Interviewer: The target is an ApaG domain-containing protein from Verrucomicrobiota: MQSSPSEELSGLVVRLDDLRYQYGGPNVPPETPHVFIYFLTIENKSDRAVKLLGRKWIIQNVNGETQVVEGDKIVGEEPALQPGERFSYNSFHIGSCDAQAWGSFHGRDEFGDKIHCLIPRFELNIPNNK

The starting binder is a nanobody, numbered sequentially along its chain: QVQLVESGGALVQPGGSLRLSCAASGRVSGIGLARWYRQAPGKEREWVAYIISNTGKILYEDSVKGRFTISRDDARNTVYLQMNSLKPEDTAVYYCAAMIIIRGGVEFYWGQGTQVTVSS

Predicted starting complex, target first:
Amino acid sequence: MQSSPSEELSGLVVRLDDLRYQYGGPNVPPETPHVFIYFLTIENKSDRAVKLLGRKWIIQNVNGETQVVEGDKIVGEEPALQPGERFSYNSFHIGSCDAQAWGSFHGRDEFGDKIHCLIPRFELNIPNNK
Amino acid sequence: QVQLVESGGALVQPGGSLRLSCAASGRVSGIGLARWYRQAPGKEREWVAYIISNTGKILYEDSVKGRFTISRDDARNTVYLQMNSLKPEDTAVYYCAAMIIIRGGVEFYWGQGTQVTVSS
Repeated sequence: MQSSPSEELSGLVVRLDDLRYQYGGPNVPPETPHVFIYFLTIENKSDRAVKLLGRKWIIQNVNGETQVVEGDKIVGEEPALQPGERFSYNSFHIGSCDAQAWGSFHGRDEFGDKIHCLIPRFELNIPNNK
Repeated sequence: QVQLVESGGALVQPGGSLRLSCAASGRVSGIGLARWYRQAPGKEREWVAYIISNTGKILYEDSVKGRFTISRDDARNTVYLQMNSLKPEDTAVYYCAAMIIIRGGVEFYWGQGTQVTVSS
């Protein structure tokens, strides 16, 4: 069985709506105490219906270390978006230092073709990190 | 309302096994981070194991490495602690703590605890 490569779908866009920070928490590991809570919106400005099936995140720490996180579903959901619809959610990253994050969401359009959209790079900066 | 409920605590002989569960209920988008703690009578609470759901990173406290295994079932919003080769020193109330992803942010919850007793 052959699979075709995924194509970036023009008009399927991602924006960072808000980014919040907290230090620690009752069960946050002390070696990675910085909790970043990110709020994203995926908006389908294309002419096709899509179903989003998973995500890939790339986190690059200021120290050069890189994490790649891939998984099915987006906060436990597979959003189905008609043209003009959007899906907003929040999630988190915990870390030890300043970092940058980017990635993609992937899925299929109404024709069964593999599609993706890019998560624009954003900064995960510890406030008052001097 | 979000609740964390632990279960599976029991009286068991040394060398035995138990599986603890920590289930999140309510309006939950997911468990982001889960951690098991334990507290023996007259002792300070100590961490045992944790799992970070979005990366799958797992860590264990040294005294339980190789004997305890933390895992999760995202469909059930449940985290498990499989405890093997139990020793009397493992006797404690075991607590689950979790960072829960909710609409609009994250929140931290503790369970009520489940008693594990390892005794002849």

Designer: Every structure and outcome here reflects a computed prediction, not a laboratory measurement.

Interviewer: Does mutating the binder's Ser29 to Asp, Thr55 to Ser, Gly104 to Tyr and Val106 to Ile strengthen its hold?

Designer: No, predicted binding gets much weaker. In the parent sequence, Thr55 rests on target Val69, Val106 on target Ile37, and Gly104's backbone hydrogen-bonds to target Arg20 and Asn90. This candidate cannot be placed reliably, and no single mutation can be blamed.

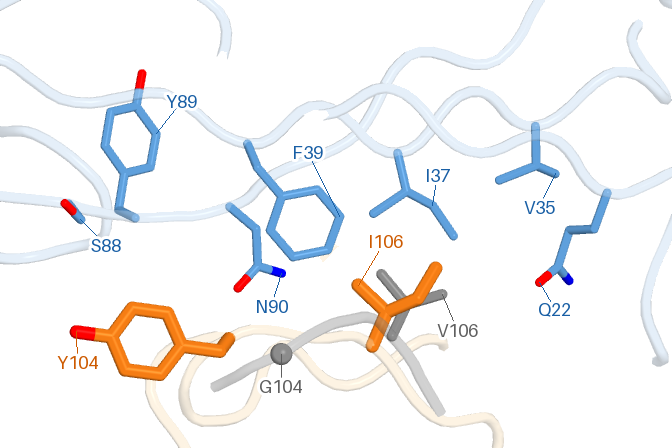
Gly104 to Tyr and Val106 to Ile are overlaid on the earlier pose, with old side chains gray, new ones orange and target residues, including Ile37, Phe39 and Asn90, blue. In every panel, a dashed line is a polar contact in that particular model; the discussion ignores those that don't recur across predictions.

Interviewer: Ile52 to Leu with Arg103 to Tyr would impair recognition. True?

Designer: True, predicted recognition suffers. Leu52 still sits against target Phe92 and Ile94, and Tyr103 grazes target Asn90 as arginine does, so the contacts don't explain the decline.

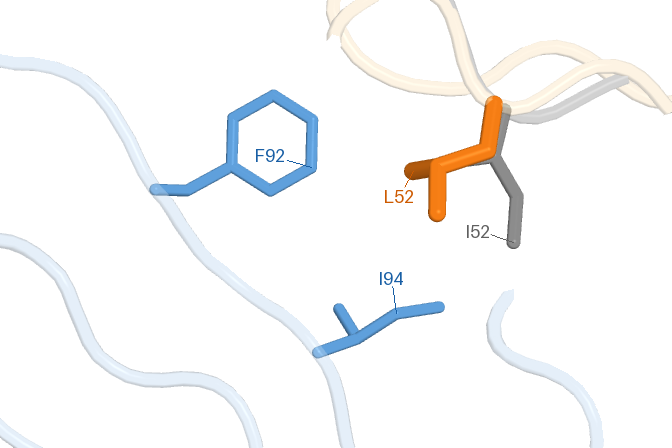
Ile52 to Leu is shown beside target Phe92 and Ile94.

Interviewer: In your view, does Gly104 to Pro make the binder stick better?

Designer: No, modelled binding is far worse, with no dependable pose. Proline restricts the backbone and lacks an amide hydrogen, which may disrupt this CDR3 segment's bonding to target Arg20 and Asn90.

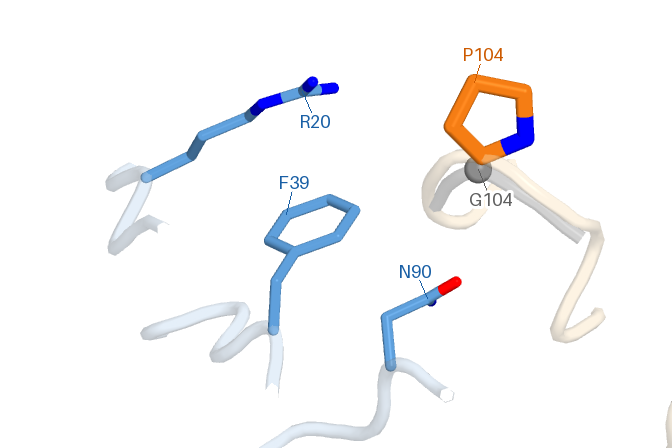
Gly104 to Pro is shown with target Arg20, Phe39 and Asn90.

Interviewer: Describe the change in predicted affinity from Ile101 to Leu.

Designer: Predicted affinity rises, and this becomes the parent sequence. Ile101 presses on target Phe92, whereas leucine only brushes Asn90, Ser91 and Phe92. Meanwhile, binder Leu33 gains contact with Phe92. Moving the side chain's branch outward may let neighbours settle around that ring.

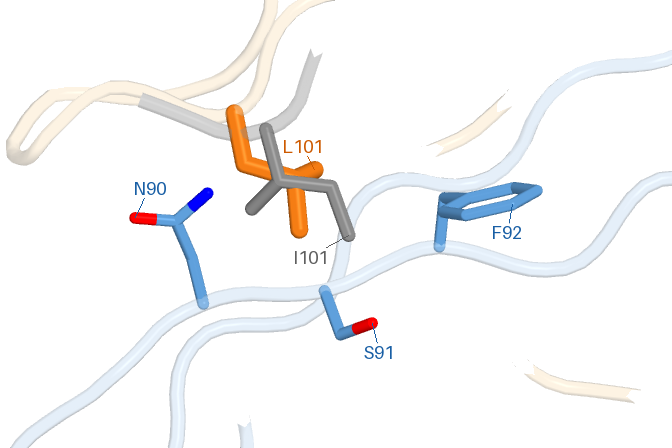
Ile101 to Leu is shown with target Asn90, Ser91 and Phe92.

Interviewer: True or false: Gly104 to Tyr on its own strengthens binding.

Designer: False; computed binding gets much weaker. The backbone hydrogen bond to target Arg20 survives, so the contacts leave this loss unexplained.

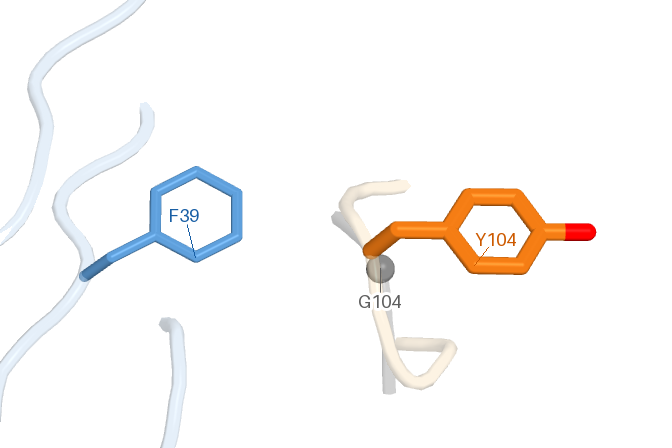
Gly104 to Tyr is shown beside target Phe39.

Interviewer: Will the target be bound less tightly after Arg103 to Gly?

Designer: Yes, much less tightly in the prediction. Arginine only skims target Asn90, and glycine skims Asn90 and Phe39. Elsewhere, though, binder Leu33 loses its backbone hydrogen bond to target Asn27, and binder Trp110 leaves target Pro26. A more flexible CDR3 may unsettle distant contacts.

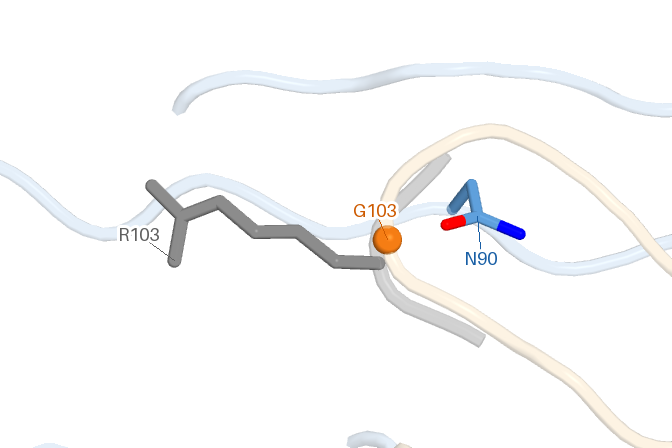
Arg103 to Gly is shown beside target Asn90.

Interviewer: Does Tyr50 to Phe with Arg103 to Gly strengthen the hold?

Designer: No, predicted binding weakens sharply. Phe50 stays against target Pro29 but lacks the hydroxyl that bonds to target Glu31. Since Gly103 is already very costly alone, this says little about phenylalanine.

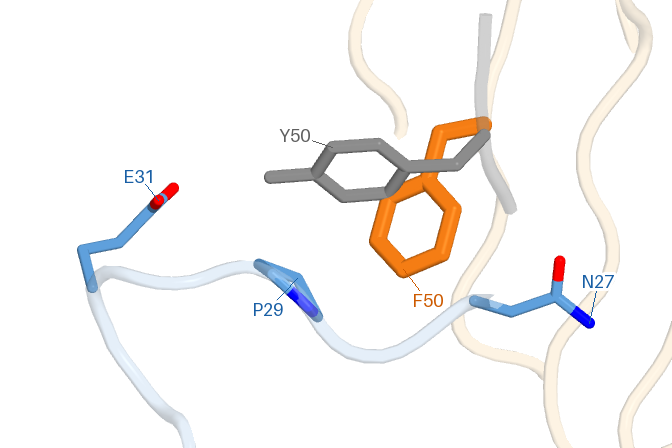
Tyr50 to Phe is shown with target Asn27, Pro29 and Glu31.

Interviewer: Ala34 to Met with Thr55 to Asp would impair recognition. True?

Designer: True, modelled recognition is poorer. Position 34 hardly reaches target Asn27 either way. Asp55 keeps contact with target Val69 and adds a hydrogen bond to target Gln67, but binder Leu33 comes off target Phe92. The new bond may not repay that loss, or the cost of placing a charge beside valine.

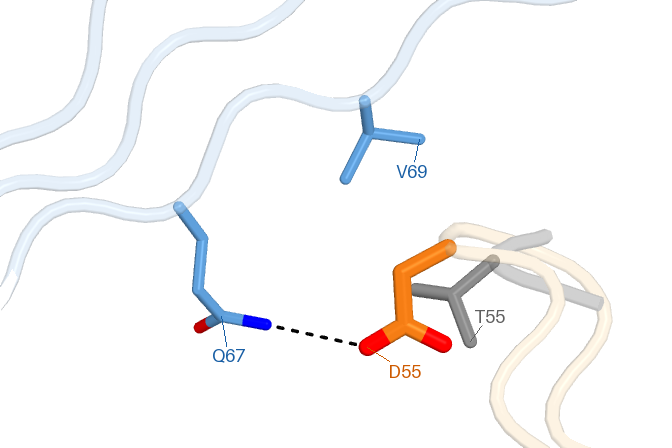
Thr55 to Asp is shown with target Gln67 and Val69.

Interviewer: Would you expect Leu101 to Arg to make the binder stick better?

Designer: No, predicted binding is far worse, and no reliable pose emerges. Leucine lies beside target Asn90, Ser91 and Phe92, where a long, charged side chain plausibly fits poorly.

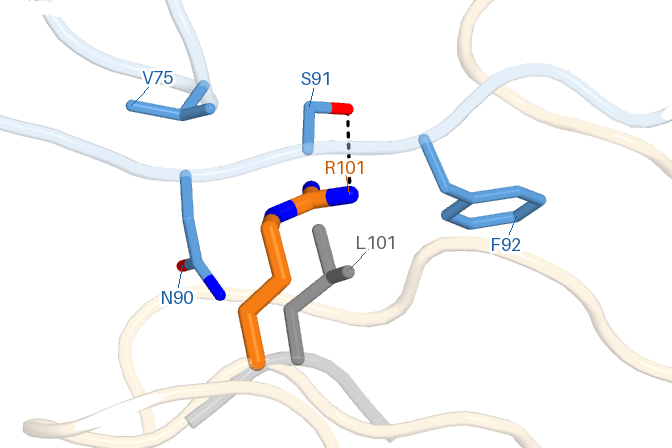
Leu101 to Arg is shown with target Val75, Asn90, Ser91 and Phe92.

Interviewer: Describe what Met99 to Ala with Gly104 to Thr does to predicted affinity.

Designer: Predicted affinity falls steeply, and the binder's placement becomes uncertain. Met99 nestles against target Val35 and Phe92, which alanine is probably too short to reach. Threonine might also disturb the backbone bond to target Arg20, but the effects cannot be separated.

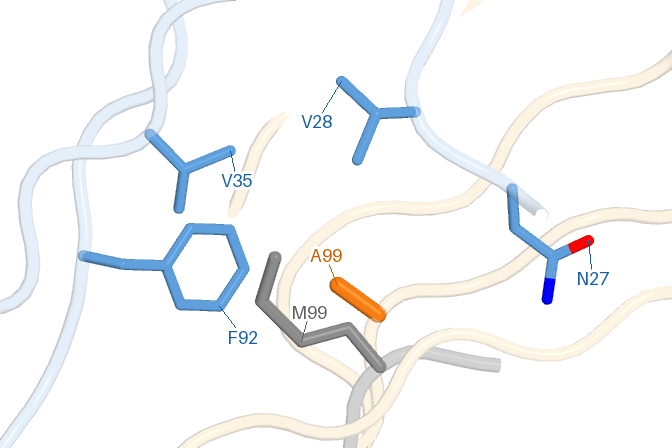
Met99 to Ala is shown with target Asn27, Val28, Val35 and Phe92.

Interviewer: True or false: combining Gly30 to Arg, Tyr50 to Phe, Ser53 to Ile and Gly104 to Tyr strengthens binding.

Designer: True, predicted binding improves, and all four enter the parent sequence. Where glycine has no steady contact, Arg30 reaches target Val75 and hydrogen-bonds to target Asn90. Phe50 keeps target Pro29 but gives up Glu31, Ile53 has no steady partner, and Tyr104 retains the backbone bond to target Arg20. Binder Leu101 settles onto target Ser91, while binder Leu33, Tyr37 and Gly105 lose hydrogen bonds.

Arg30 is a tempting explanation, but nothing isolates it. Tyr104, so damaging alone, is accommodated in this combination.

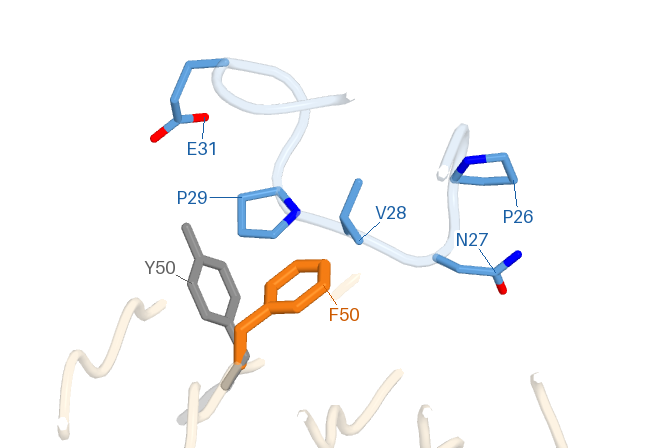
Tyr50 to Phe is shown with target Pro26 through Pro29 and Glu31.

Interviewer: Will the target be bound less tightly after Arg30 to Tyr and Arg35 to Trp?

Designer: No, it is predicted to be bound more tightly, and both carry forward. Tyr30 gives up the bonds to target Asn90 and lies across Val75 and Gly76. Trp35 drops the bonds to target Pro26 and Asn27 but still leans on Asn27. Binder Trp47 now meets target Pro30, and binder Phe50 meets target Asn27. These target loops seem to suit broad aromatic surfaces, though the credit belongs to the pair.

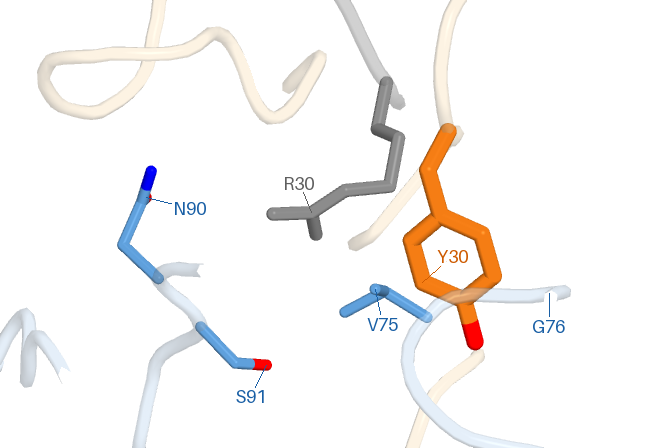
Arg30 to Tyr is shown with target Val75, Gly76, Asn90 and Ser91.

Interviewer: Do Tyr30 to Glu, Phe50 to Met, Gly105 to Gln and Phe108 to Leu strengthen the hold?

Designer: No, modelled binding gets much weaker, and the pose shifts. Position 30 moves from target Val75 and Gly76 to Ser91 and Phe92, while Gln105 makes only glancing contacts. Binder positions 35, 50 and 108 all leave target Asn27, and binder Ile52 loses target Phe92 and Ile94. Removing three aromatic rings together may cost the shape that seats the binder.

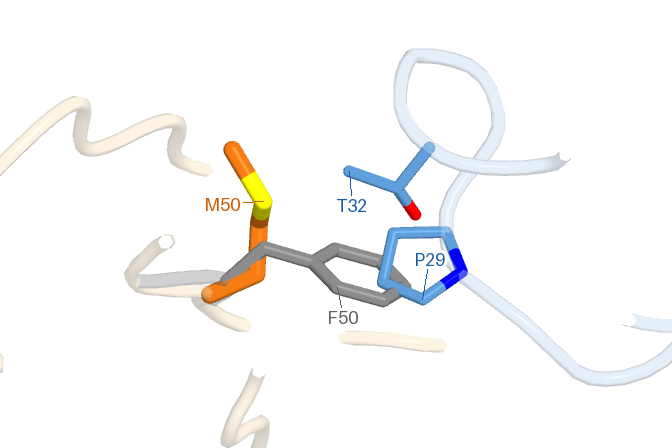
Phe50 to Met is shown with target Pro29 and Thr32, with the old binder overlaid on the new pose.

Interviewer: Asn54 to Met would impair recognition. True?

Designer: True, predicted recognition is badly impaired, with no trustworthy pose. Asn54 bonds through its backbone to target Arg55, rests on target Phe92 and hydrogen-bonds to that residue's backbone. Methionine cannot replace the side-chain bond, which is the likely problem.

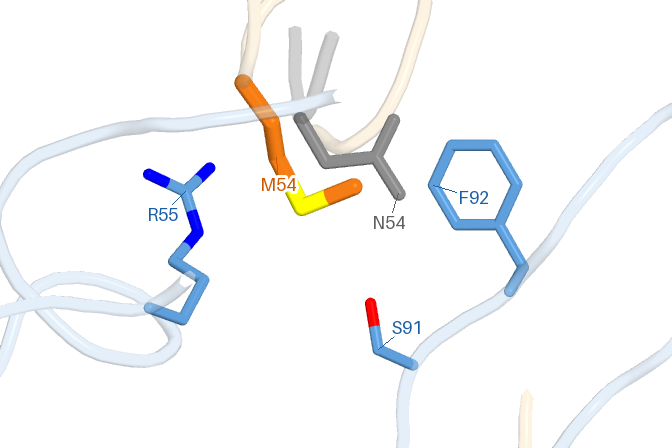
Asn54 to Met is shown with target Arg55, Ser91 and Phe92.

Interviewer: In your view, do Tyr30 to Arg, Phe50 to Tyr, Thr55 to Asp and Ile102 to Thr make the binder stick better?

Designer: No, predicted binding is worse. Arg30 recovers its bonds to target Asn90 but loses Gly76. Tyr50 keeps target Pro29, loses Asn27 and Val28, and does not regain Glu31. Asp55 still touches target Val69, and Thr102 preserves the backbone bond to target Asn90. Reduced packing may outweigh the restored bonds.

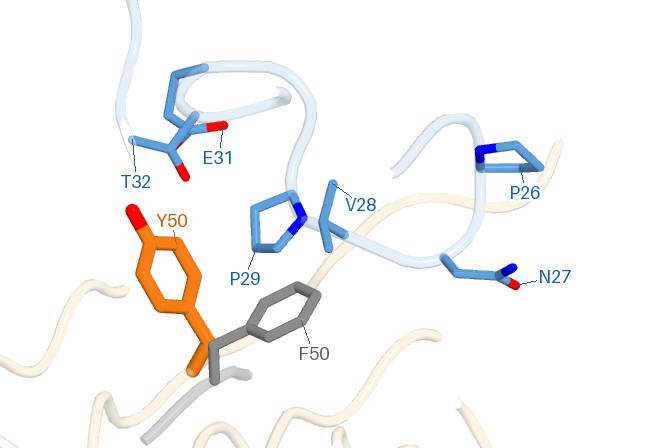
Phe50 to Tyr is shown with target Pro26 through Pro29, Glu31 and Thr32.

Interviewer: Which design is best overall?

Designer: The candidate that introduces Tyr30 and Trp35, while carrying Phe50, Ile53, Leu101 and Tyr104. Its interface is modelled confidently, and its predicted binding is far better than the starting binder's: QVQLVESGGALVQPGGSLRLSCAASGRVSYIGLAWWYRQAPGKEREWVAFIIINTGKILYEDSVKGRFTISRDDARNTVYLQMNSLKPEDTAVYYCAAMILIRYGVEFYWGQGTQVTVSS

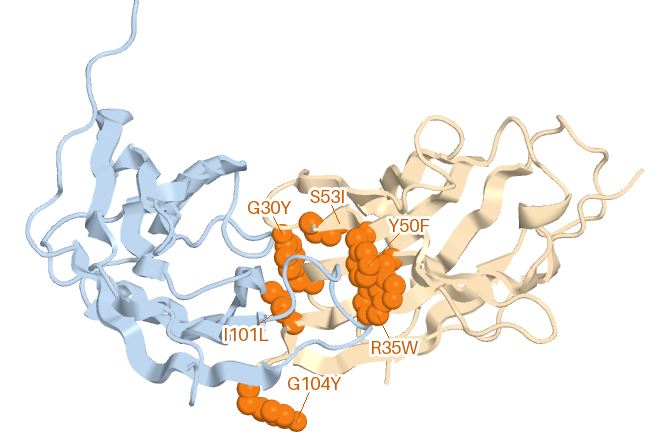
The final complex is shown with the target pale blue, the binder pale orange and side chains that differ from the start as orange spheres.

Interviewer: What does this target want from a binder?

Designer: The predictions favor aromatic side chains against its loops: binder Tyr30 on target Val75 and Gly76, and binder Trp35, Trp47, Phe50 and Phe108 along target Asn27 to Pro30. Around target Ser91, Phe92 and Ile94, they favor the binder's hydrophobic Ile52, Met99 and Leu101, with Asn54 supplying a hydrogen bond. The backbone of binder residues 102 to 104 holds target Asn90 and Arg20.

In the binder, they disfavor Met54, Arg101, Gly103 and Pro104, each costly alone. Tyr104 depends on context, and Asp55 appears only in poorer combinations. Above all, they favor preserving the packing, since an added hydrogen bond does not reliably improve predicted binding.